# Fitting an antibody to a charged surface on a Nostocales protein

How does an antibody grip a surface where arginine, lysine and acidic side chains lie among leucines, isoleucines and prolines? It has to cover the greasy groups while giving each polar group it buries a replacement for water. That is the problem posed by this site on the 29.5kD protein from Nostocales, of which the sequence here may be one domain.

Target sequence: MGDDPKTSAPSNIATNSTIFDTTQIAEARSFFQKRWQPPSGLTQTLEYSLTVDVDGSIARILPLNKPAREFIDNTGIPAIGKPFVSGNKSGQNIRIRVVFSPDGKVKTFSESE

Starting antibody Fv: VH: DVQLVESGGGLVQPGGSRKLSCAASGFTFSEYYMHWVRQAPEMGLEWVAYINNYGNETYYGDTVKGRFTISRDNPKNTLFLQMTSLRSEDTAMYYCARNGSIDSDDGRSMAYWGQGTSVTVSS VL: NIMLTQSPSSLAVSAGERVTMSCKSTQSLYSKTLNEDYLAWYQQKPGQSPKLLIYWASNRASGVPDRFTGSGSGTDFTLTINSVQPEDLAVYYCHQDRGDMTFGGGTKLEIK

Co-folded model of the target and the binder:
Amino acid sequence: MGDDPKTSAPSNIATNSTIFDTTQIAEARSFFQKRWQPPSGLTQTLEYSLTVDVDGSIARILPLNKPAREFIDNTGIPAIGKPFVSGNKSGQNIRIRVVFSPDGKVKTFSESE
Amino acid sequence: DVQLVESGGGLVQPGGSRKLSCAASGFTFSEYYMHWVRQAPEMGLEWVAYINNYGNETYYGDTVKGRFTISRDNPKNTLFLQMTSLRSEDTAMYYCARNGSIDSDDGRSMAYWGQGTSVTVSS
Amino acid sequence: NIMLTQSPSSLAVSAGERVTMSCKSTQSLYSKTLNEDYLAWYQQKPGQSPKLLIYWASNRASGVPDRFTGSGSGTDFTLTINSVQPEDLAVYYCHQDRGDMTFGGGTKLEIK
Repeated sequence: MGDDPKTSAPSNIATNSTIFDTTQIAEARSFFQKRWQPPSGLTQTLEYSLTVDVDGSIARILPLNKPAREFIDNTGIPAIGKPFVSGNKSGQNIRIRVVFSPDGKVKTFSESE
Repeated sequence: DVQLVESGGGLVQPGGSRKLSCAASGFTFSEYYMHWVRQAPEMGLEWVAYINNYGNETYYGDTVKGRFTISRDNPKNTLFLQMTSLRSEDTAMYYCARNGSIDSDDGRSMAYWGQGTSVTVSS
Repeated sequence: NIMLTQSPSSLAVSAGERVTMSCKSTQSLYSKTLNEDYLAWYQQKPGQSPKLLIYWASNRASGVPDRFTGSGSGTDFTLTINSVQPEDLAVYYCHQDRGDMTFGGGTKLEIK
């Protein structure tokens, strides 16, 4: 009887999707996923580059494409200086790429790495 | 230093075709959205088209939609404008332009411009 | 499309004078989220390419002298040159990128 530690526990397949996000990236996706309601007739994604201060507030909002400029007020992006995500212990601002899709999905990625 | 150099202009007959090029240097070309803007002789500026940094999202002004195609070759640092079904009102100086840095507060306005290449559509 | 109307179409002033020119939009260019307007000003000197002067209605681009001031919000915008210099001879264009990108018709500034 030598059932050593369950050998199936580590798996690259299952955990790859959960490794994509830092805490702030995952918080950002959750924040927007709760709020994003695509405007009627939207056919293209909205792309933003967000800069987040060390205290987790919005420092900069950069709309990257035409729909991002047109529909920025529909996204729920907080105004500059408003609370957004948890504070960052690294002492450096972080950039988050945010993609709002017409199907209602939101994706977030780190840009600073 | 950022440099944008347009080429490929010249005289063309109505109904003809022409492909303009913009050679980019001094920055990482594949990170920036790019534009074409034109100016007819003694007239104002008219925005023509822009393309995202990957080349898979394109936008056109109403006067050129369906006739012009913006594209880019990122490995060669080159922006293109393929023009077809040319008309006399397409006669203009054609500029390529780049948005400001993603890290700056310039509001994504067209901060860098080439010197232009002239297209004349005449019989 | 959002249309921009500039006035006057041209003017001539002496060096050192204060100049204002107007840009009016058919739709609001203001974004609540940004607290900024999608309005820029470009300068085009004779024989030269356009140069960005002002972005988001009131922010000077790098290297632009502080005699250039952009103001206004919503639909009404103004470019002011506080003490015009001989090198300011140019056509000034406003530009919006709220939606489809459009330019105003331009204001030609001449120095007497």

Antibody residues are marked HC (heavy chain) or LC (light chain), unmarked residues belong to the target, and numbering runs sequentially along each chain. All structures and all changes in binding are computed predictions, unconfirmed by measurement.

## Trial 1

Q: In the starting design, HC D103 forms a salt bridge with R95, while LC Y38 lies against R69 and hydrogen-bonds to its backbone. What does HC D103E/LC Y38F do?

A: The variant is expected to be a much stronger binder and becomes the current lead. HC E103 gives up the salt bridge but bonds to R60 through its own backbone. LC F38 rests on P63 and R69, and LC R98 now bonds to the R69 backbone. A plain ring may suit this proline and arginine better, although neither substitution is tested alone.

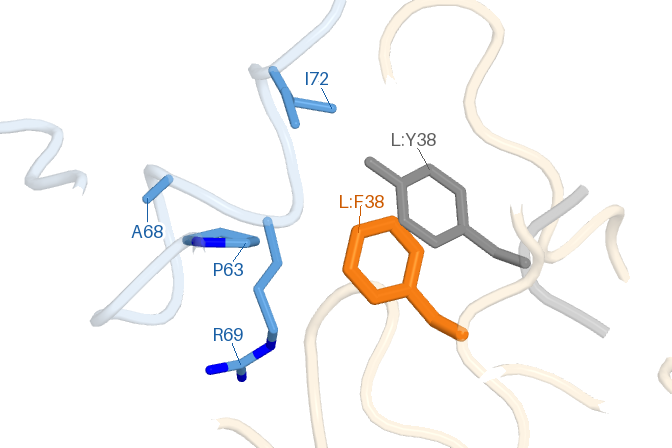
LC Y38F near target P63, A68, R69 and I72, with the old side chain gray, the new one orange and target residues blue. Here and below, any dashes link polar atoms that lie close in one sampled model; the discussion ignores those that don't recur across predictions.

## Trial 2

Q: HC Y50 hydrogen-bonds to R69 and the K66 backbone, HC N52 has no steady contact, and LC S31 bonds to D73. How does HC Y50L/HC N52Y/LC S31I fare?

A: It ranks far worse, and no reliable binding pose emerges. Leucine and isoleucine cannot replace the lost hydroxyls, a plausible cost, but the new tyrosine could also contribute.

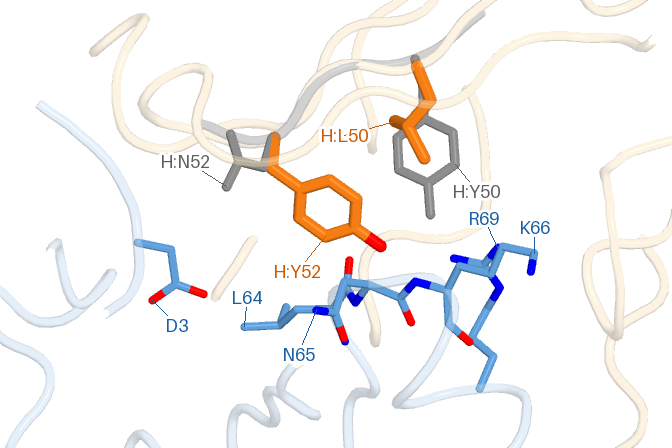
HC Y50L/N52Y laid onto the earlier pose, with target D3, L64, N65, K66 and R69.

## Trial 3

Q: HC D105 grazes R60, LC F38 rests on P63 and R69, and LC D97 lies against R69 with a backbone hydrogen bond to it. What follows from HC D105S/LC F38Y/LC D97G?

A: The set is predicted to be severely damaging. HC S105 and LC G97 make no steady contact, and LC Y38 only brushes R69. The antibody shifts, losing heavy-chain contacts with L62, L64 and N65. A looser hold on R69 may be responsible, though HC R108 now leans on it.

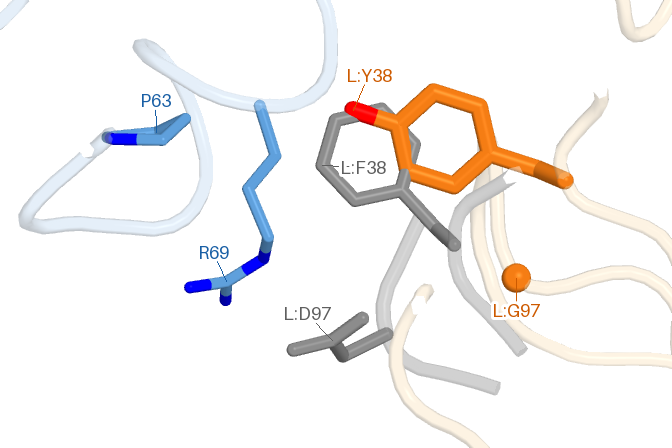
LC F38Y/D97G beside target P63 and R69.

## Trial 4

Q: HC S104, in CDR-H3, makes only glancing contact with R60. What happens when HC S104G removes its side chain?

A: The design ranks better and takes over as the current lead. The glycine backbone hydrogen-bonds to R60 and LC W56 settles against L62, while LC R98 loses a backbone bond to E70. Glycine's flexibility probably helps the loop present its backbone to the target.

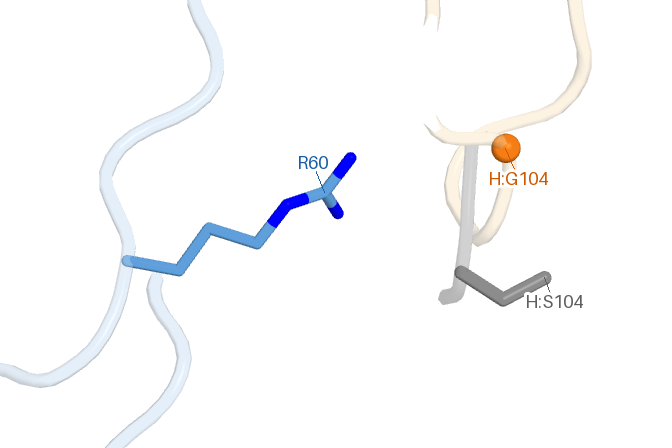
HC S104G next to target R60.

## Trial 5

Q: In the current lead, LC D97 meets R69 through packing, a backbone hydrogen bond and a salt bridge. What is the effect of LC D97G alone?

A: A much weaker binder is expected. The backbone bond survives, but the packing and salt bridge go. The pose moves, pulling HC Y33 off L64 and N65 and breaking the bond from HC I102 to R60. The aspartate side chain apparently helps position the whole antibody.

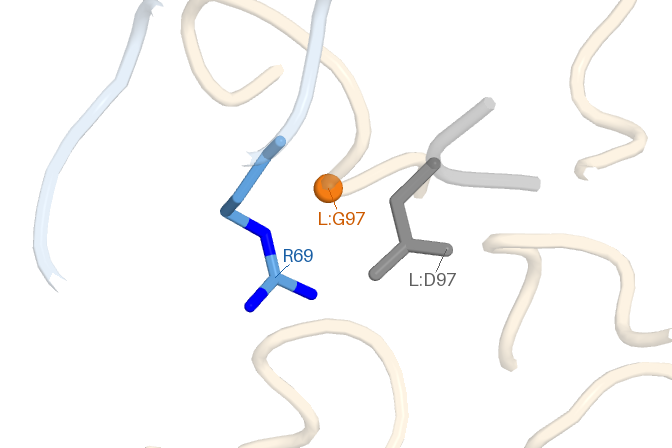
LC D97G with target R69.

## Trial 6

Q: LC R98 forms a salt bridge with D73 and hydrogen-bonds to the R69 backbone. How does LC R98W compare?

A: It ranks far below the current lead, and the complex cannot be modelled with confidence. Tryptophan offers D73 no positive charge, and its rigid bulk may fit poorly against this helix.

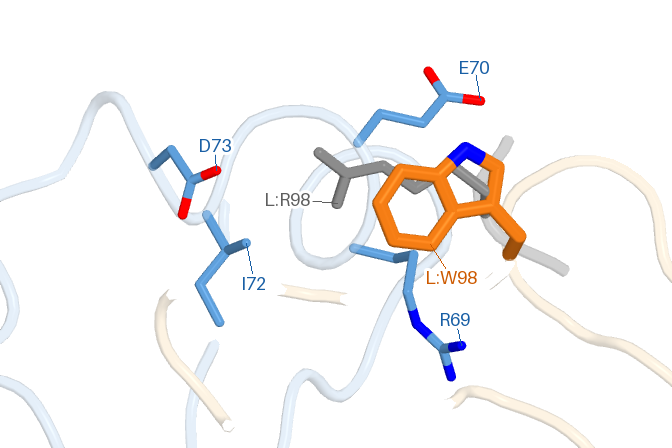
LC R98W near target R69, E70, I72 and D73.

## Trial 7

Q: HC Y54, in CDR-H2, has no lasting contact with the target. What does HC Y54A change?

A: It is predicted to be tolerated, ranking about the same, so the current lead stays. Alanine makes no steady contact either, and LC R98 regains its backbone bond to E70. The ring seems to contribute little.

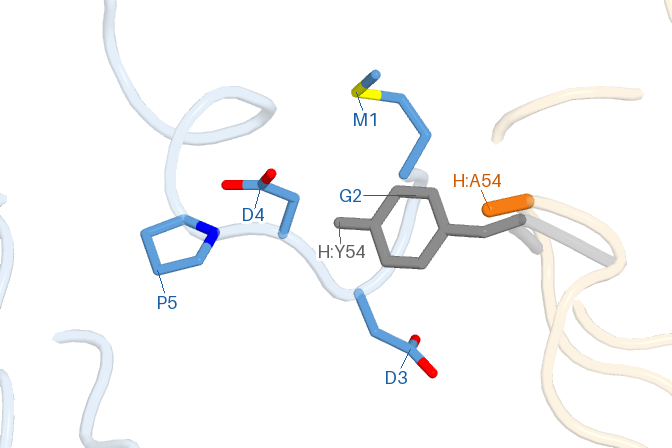
HC Y54A and target residues M1 through P5.

## Trial 8

Q: HC Y33 lies against L64 and N65 and hydrogen-bonds to the L64 backbone. What comes of HC Y33F?

A: The substitution is predicted to be highly damaging. The ring still touches both residues, and LC D100 gains contact with K66, but the hydrogen bond is gone. The L64 backbone likely needs a polar partner.

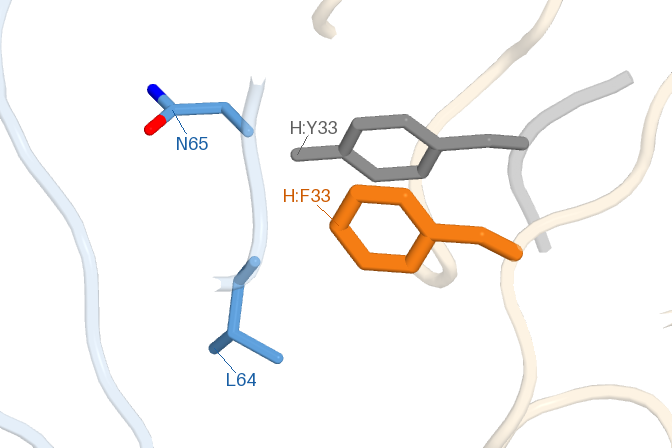
HC Y33F beside target L64 and N65.

## Trial 9

Q: HC Y54 has no steady contact, whereas LC S31 hydrogen-bonds to D73. Where does HC Y54L/LC S31N land?

A: It ranks far worse, with no dependable pose. Since HC position 54 accepts alanine, suspicion falls on LC S31N: asparagine may be too long to reproduce serine's bond. Leucine is not tested alone, so this remains an inference.

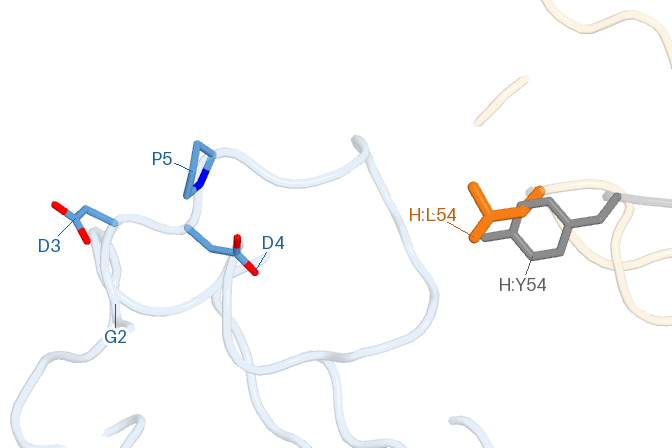
HC Y54L with target G2, D3, D4 and P5.

## Trial 10

Q: HC Y33 bonds to the L64 backbone and touches L64 and N65, LC A61 has no steady contact, and LC M101 skims R69. What about HC Y33R/LC A61H/LC M101F?

A: This combination is expected to be a stronger binder, and it becomes the current lead. HC R33 keeps the L64 bond, though not the packing. LC F101 lies against R69, and LC H61 makes no steady contact.

The pose shifts as well. HC E103 gains a salt bridge with R60, and HC D105 meets P63 through packing and a backbone bond. HC I102 and HC G104 release R60, and HC I102 also leaves L62. Keeping a hydrogen-bond donor at L64 while adding a ring at R69 may explain the gain, but no single substitution can be credited.

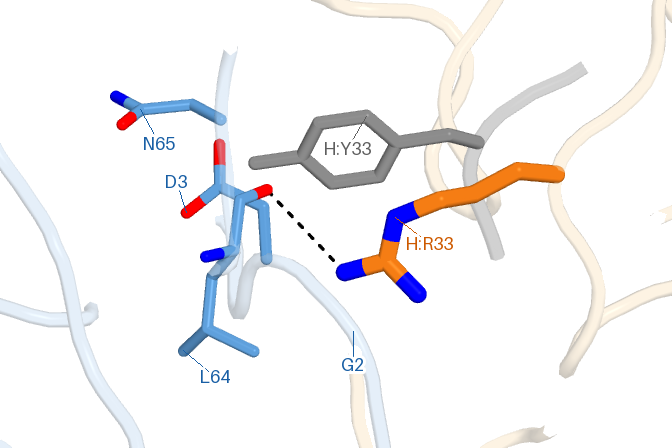
HC Y33R near target G2, D3, L64 and N65.

## Trial 11

Q: HC N56 has no steady contact. LC T33 nestles against I72 and I77 and bonds to D73, and the LC D97 backbone bonds to R69. How does HC N56I/LC T33G/LC D97E rank?

A: It ranks far worse and yields no trustworthy pose. Glycine lacks both the methyl and the hydroxyl that suit threonine to this mixed patch, though the other substitutions may share the blame.

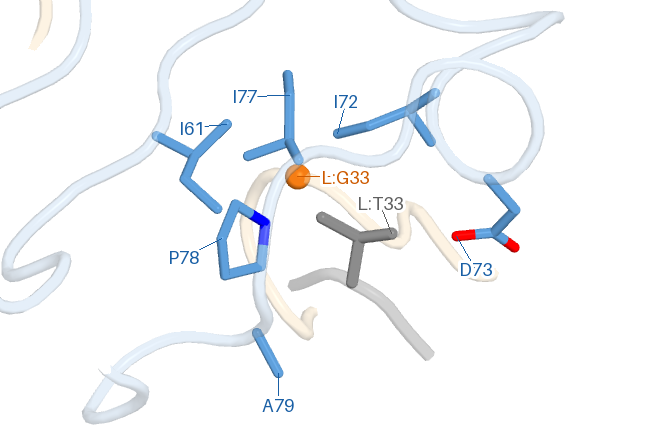
LC T33G laid onto the earlier pose, with target I61, I72, D73, I77, P78 and A79.

## Trial 12

Q: HC E103 pairs with R60. LC K32 touches D73 and bonds to it through the backbone, while LC R98 pairs with D73 and bonds to the E70 backbone. What does HC E103D/LC K32E/LC R98W bring?

A: It is predicted to be very damaging, and the binding pose is uncertain. LC R98W is already costly alone and may suffice to explain this. An acid near D73 and a shorter reach toward R60 could add to the loss.

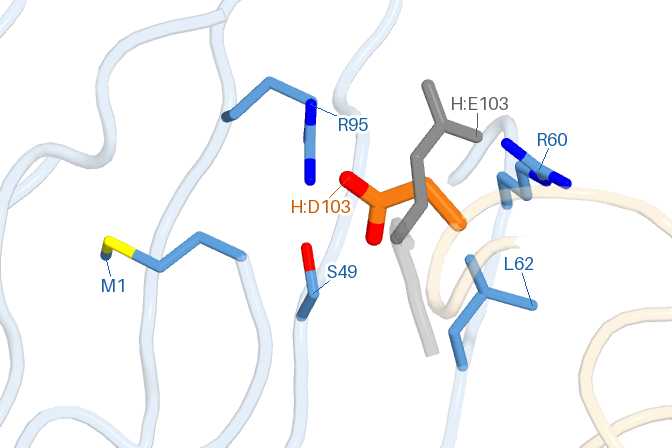
HC E103D laid onto the earlier pose, with target M1, S49, R60, L62 and R95.

## Trial 13

Q: HC E57 brushes Q44, N65, K66 and P67, HC I102 has no steady contact, and LC T33 meets I72, I77 and D73. What is expected of HC E57A/HC I102W/LC T33R?

A: The expectation is a far weaker binder, without a convincing pose. Arginine could in principle pair with D73 but may be too large for threonine's niche. Its effect cannot be separated from the heavy-chain changes.

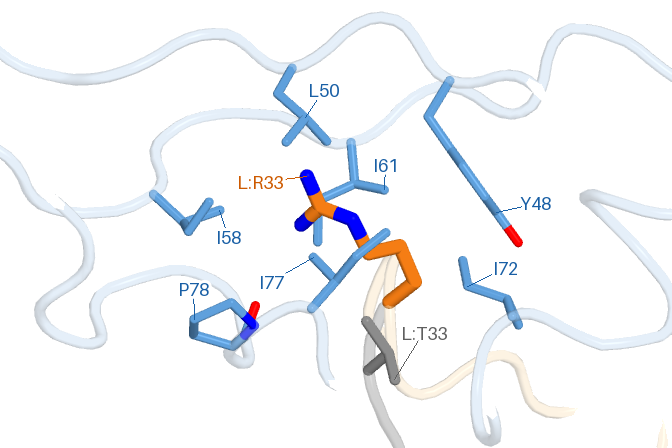
LC T33R laid onto the earlier pose, among target Y48, L50, I58, I61, I72, I77 and P78.

## Trial 14

Q: HC N53 has no steady contact, HC Y59 bonds to Q44 and lies against K66, and HC D106 grazes L62. How does HC N53D/Y59N/D106Y do?

A: It ranks much worse. HC Y106 covers L62 and P63, but HC N59 loses Q44 and scarcely reaches K66, and HC D53 makes no steady contact. The pose shifts, separating HC R33 from the L64 backbone and HC D105 from P63. The new packing apparently cannot repay these losses.

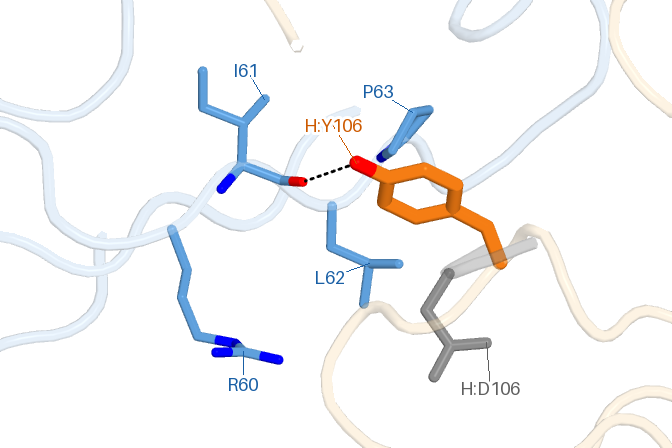
HC D106Y beside target R60, I61, L62 and P63.

## Trial 15

Q: HC N52 has no steady contact. HC D105 bonds to the P63 backbone, touches P63 and R69, and forms a salt bridge with R69, on which LC F101 also rests. What results from HC N52L/HC D105G/LC F101Y?

A: The set is predicted to be strongly damaging. LC Y101 adds a hydrogen bond to R69, but HC L52 only brushes L64 and N65, and HC G105 merely grazes R60. The shifted pose gains heavy-chain contacts with L62, L64 and N65 while losing the HC E103 salt bridge to R60. Lost charge pairing may outweigh these gains.

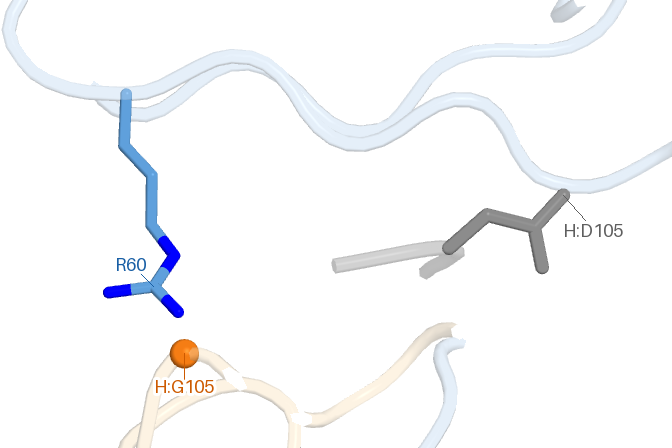
HC D105G with target R60, the old binder laid onto the new pose.

## What this target wants

The best design comes from trial 10 and carries HC Y33R/D103E/S104G and LC Y38F/A61H/M101F. It ranks far better than the start, and its interface is predicted with confidence.

Final sequence: VH: DVQLVESGGGLVQPGGSRKLSCAASGFTFSEYRMHWVRQAPEMGLEWVAYINNYGNETYYGDTVKGRFTISRDNPKNTLFLQMTSLRSEDTAMYYCARNGSIEGDDGRSMAYWGQGTSVTVSS VL: NIMLTQSPSSLAVSAGERVTMSCKSTQSLYSKTLNEDFLAWYQQKPGQSPKLLIYWASNRHSGVPDRFTGSGSGTDFTLTINSVQPEDLAVYYCHQDRGDFTFGGGTKLEIK

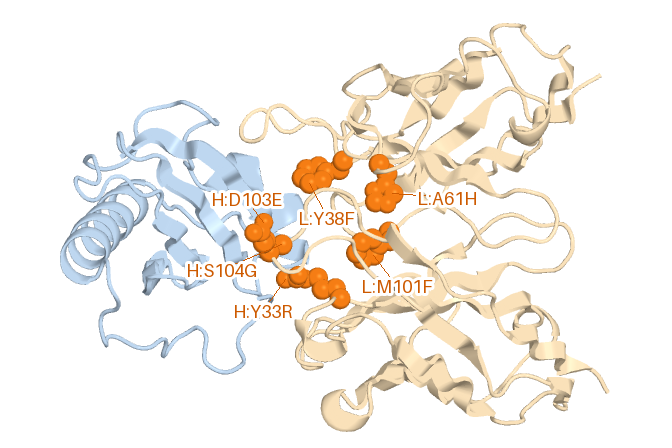
The final complex, with the target pale blue, the antibody pale orange and side chains that differ from the start as orange spheres.

The predictions favor surrounding R69 with acids and rings: HC D105, LC D97, LC F38 and LC F101. Around D73 they favor a positive charge at LC R98 and small hydroxyl side chains at LC S31 and LC T33, while LC T33 and LC L34 cover the nearby isoleucines. HC position 33 needs a hydrogen-bond donor for the L64 backbone, and glycine is favored at HC position 104. HC E103 pairs with R60, LC D100 pairs with K66, and HC Y59 spans Q44 and K66.

The clearest things to avoid, each tested alone, are removing the LC D97 side chain, replacing LC R98 with tryptophan, and leaving HC position 33 without a donor. The other side-chain preferences, apart from HC G104, rest on modelled contacts or grouped substitutions and are less certain.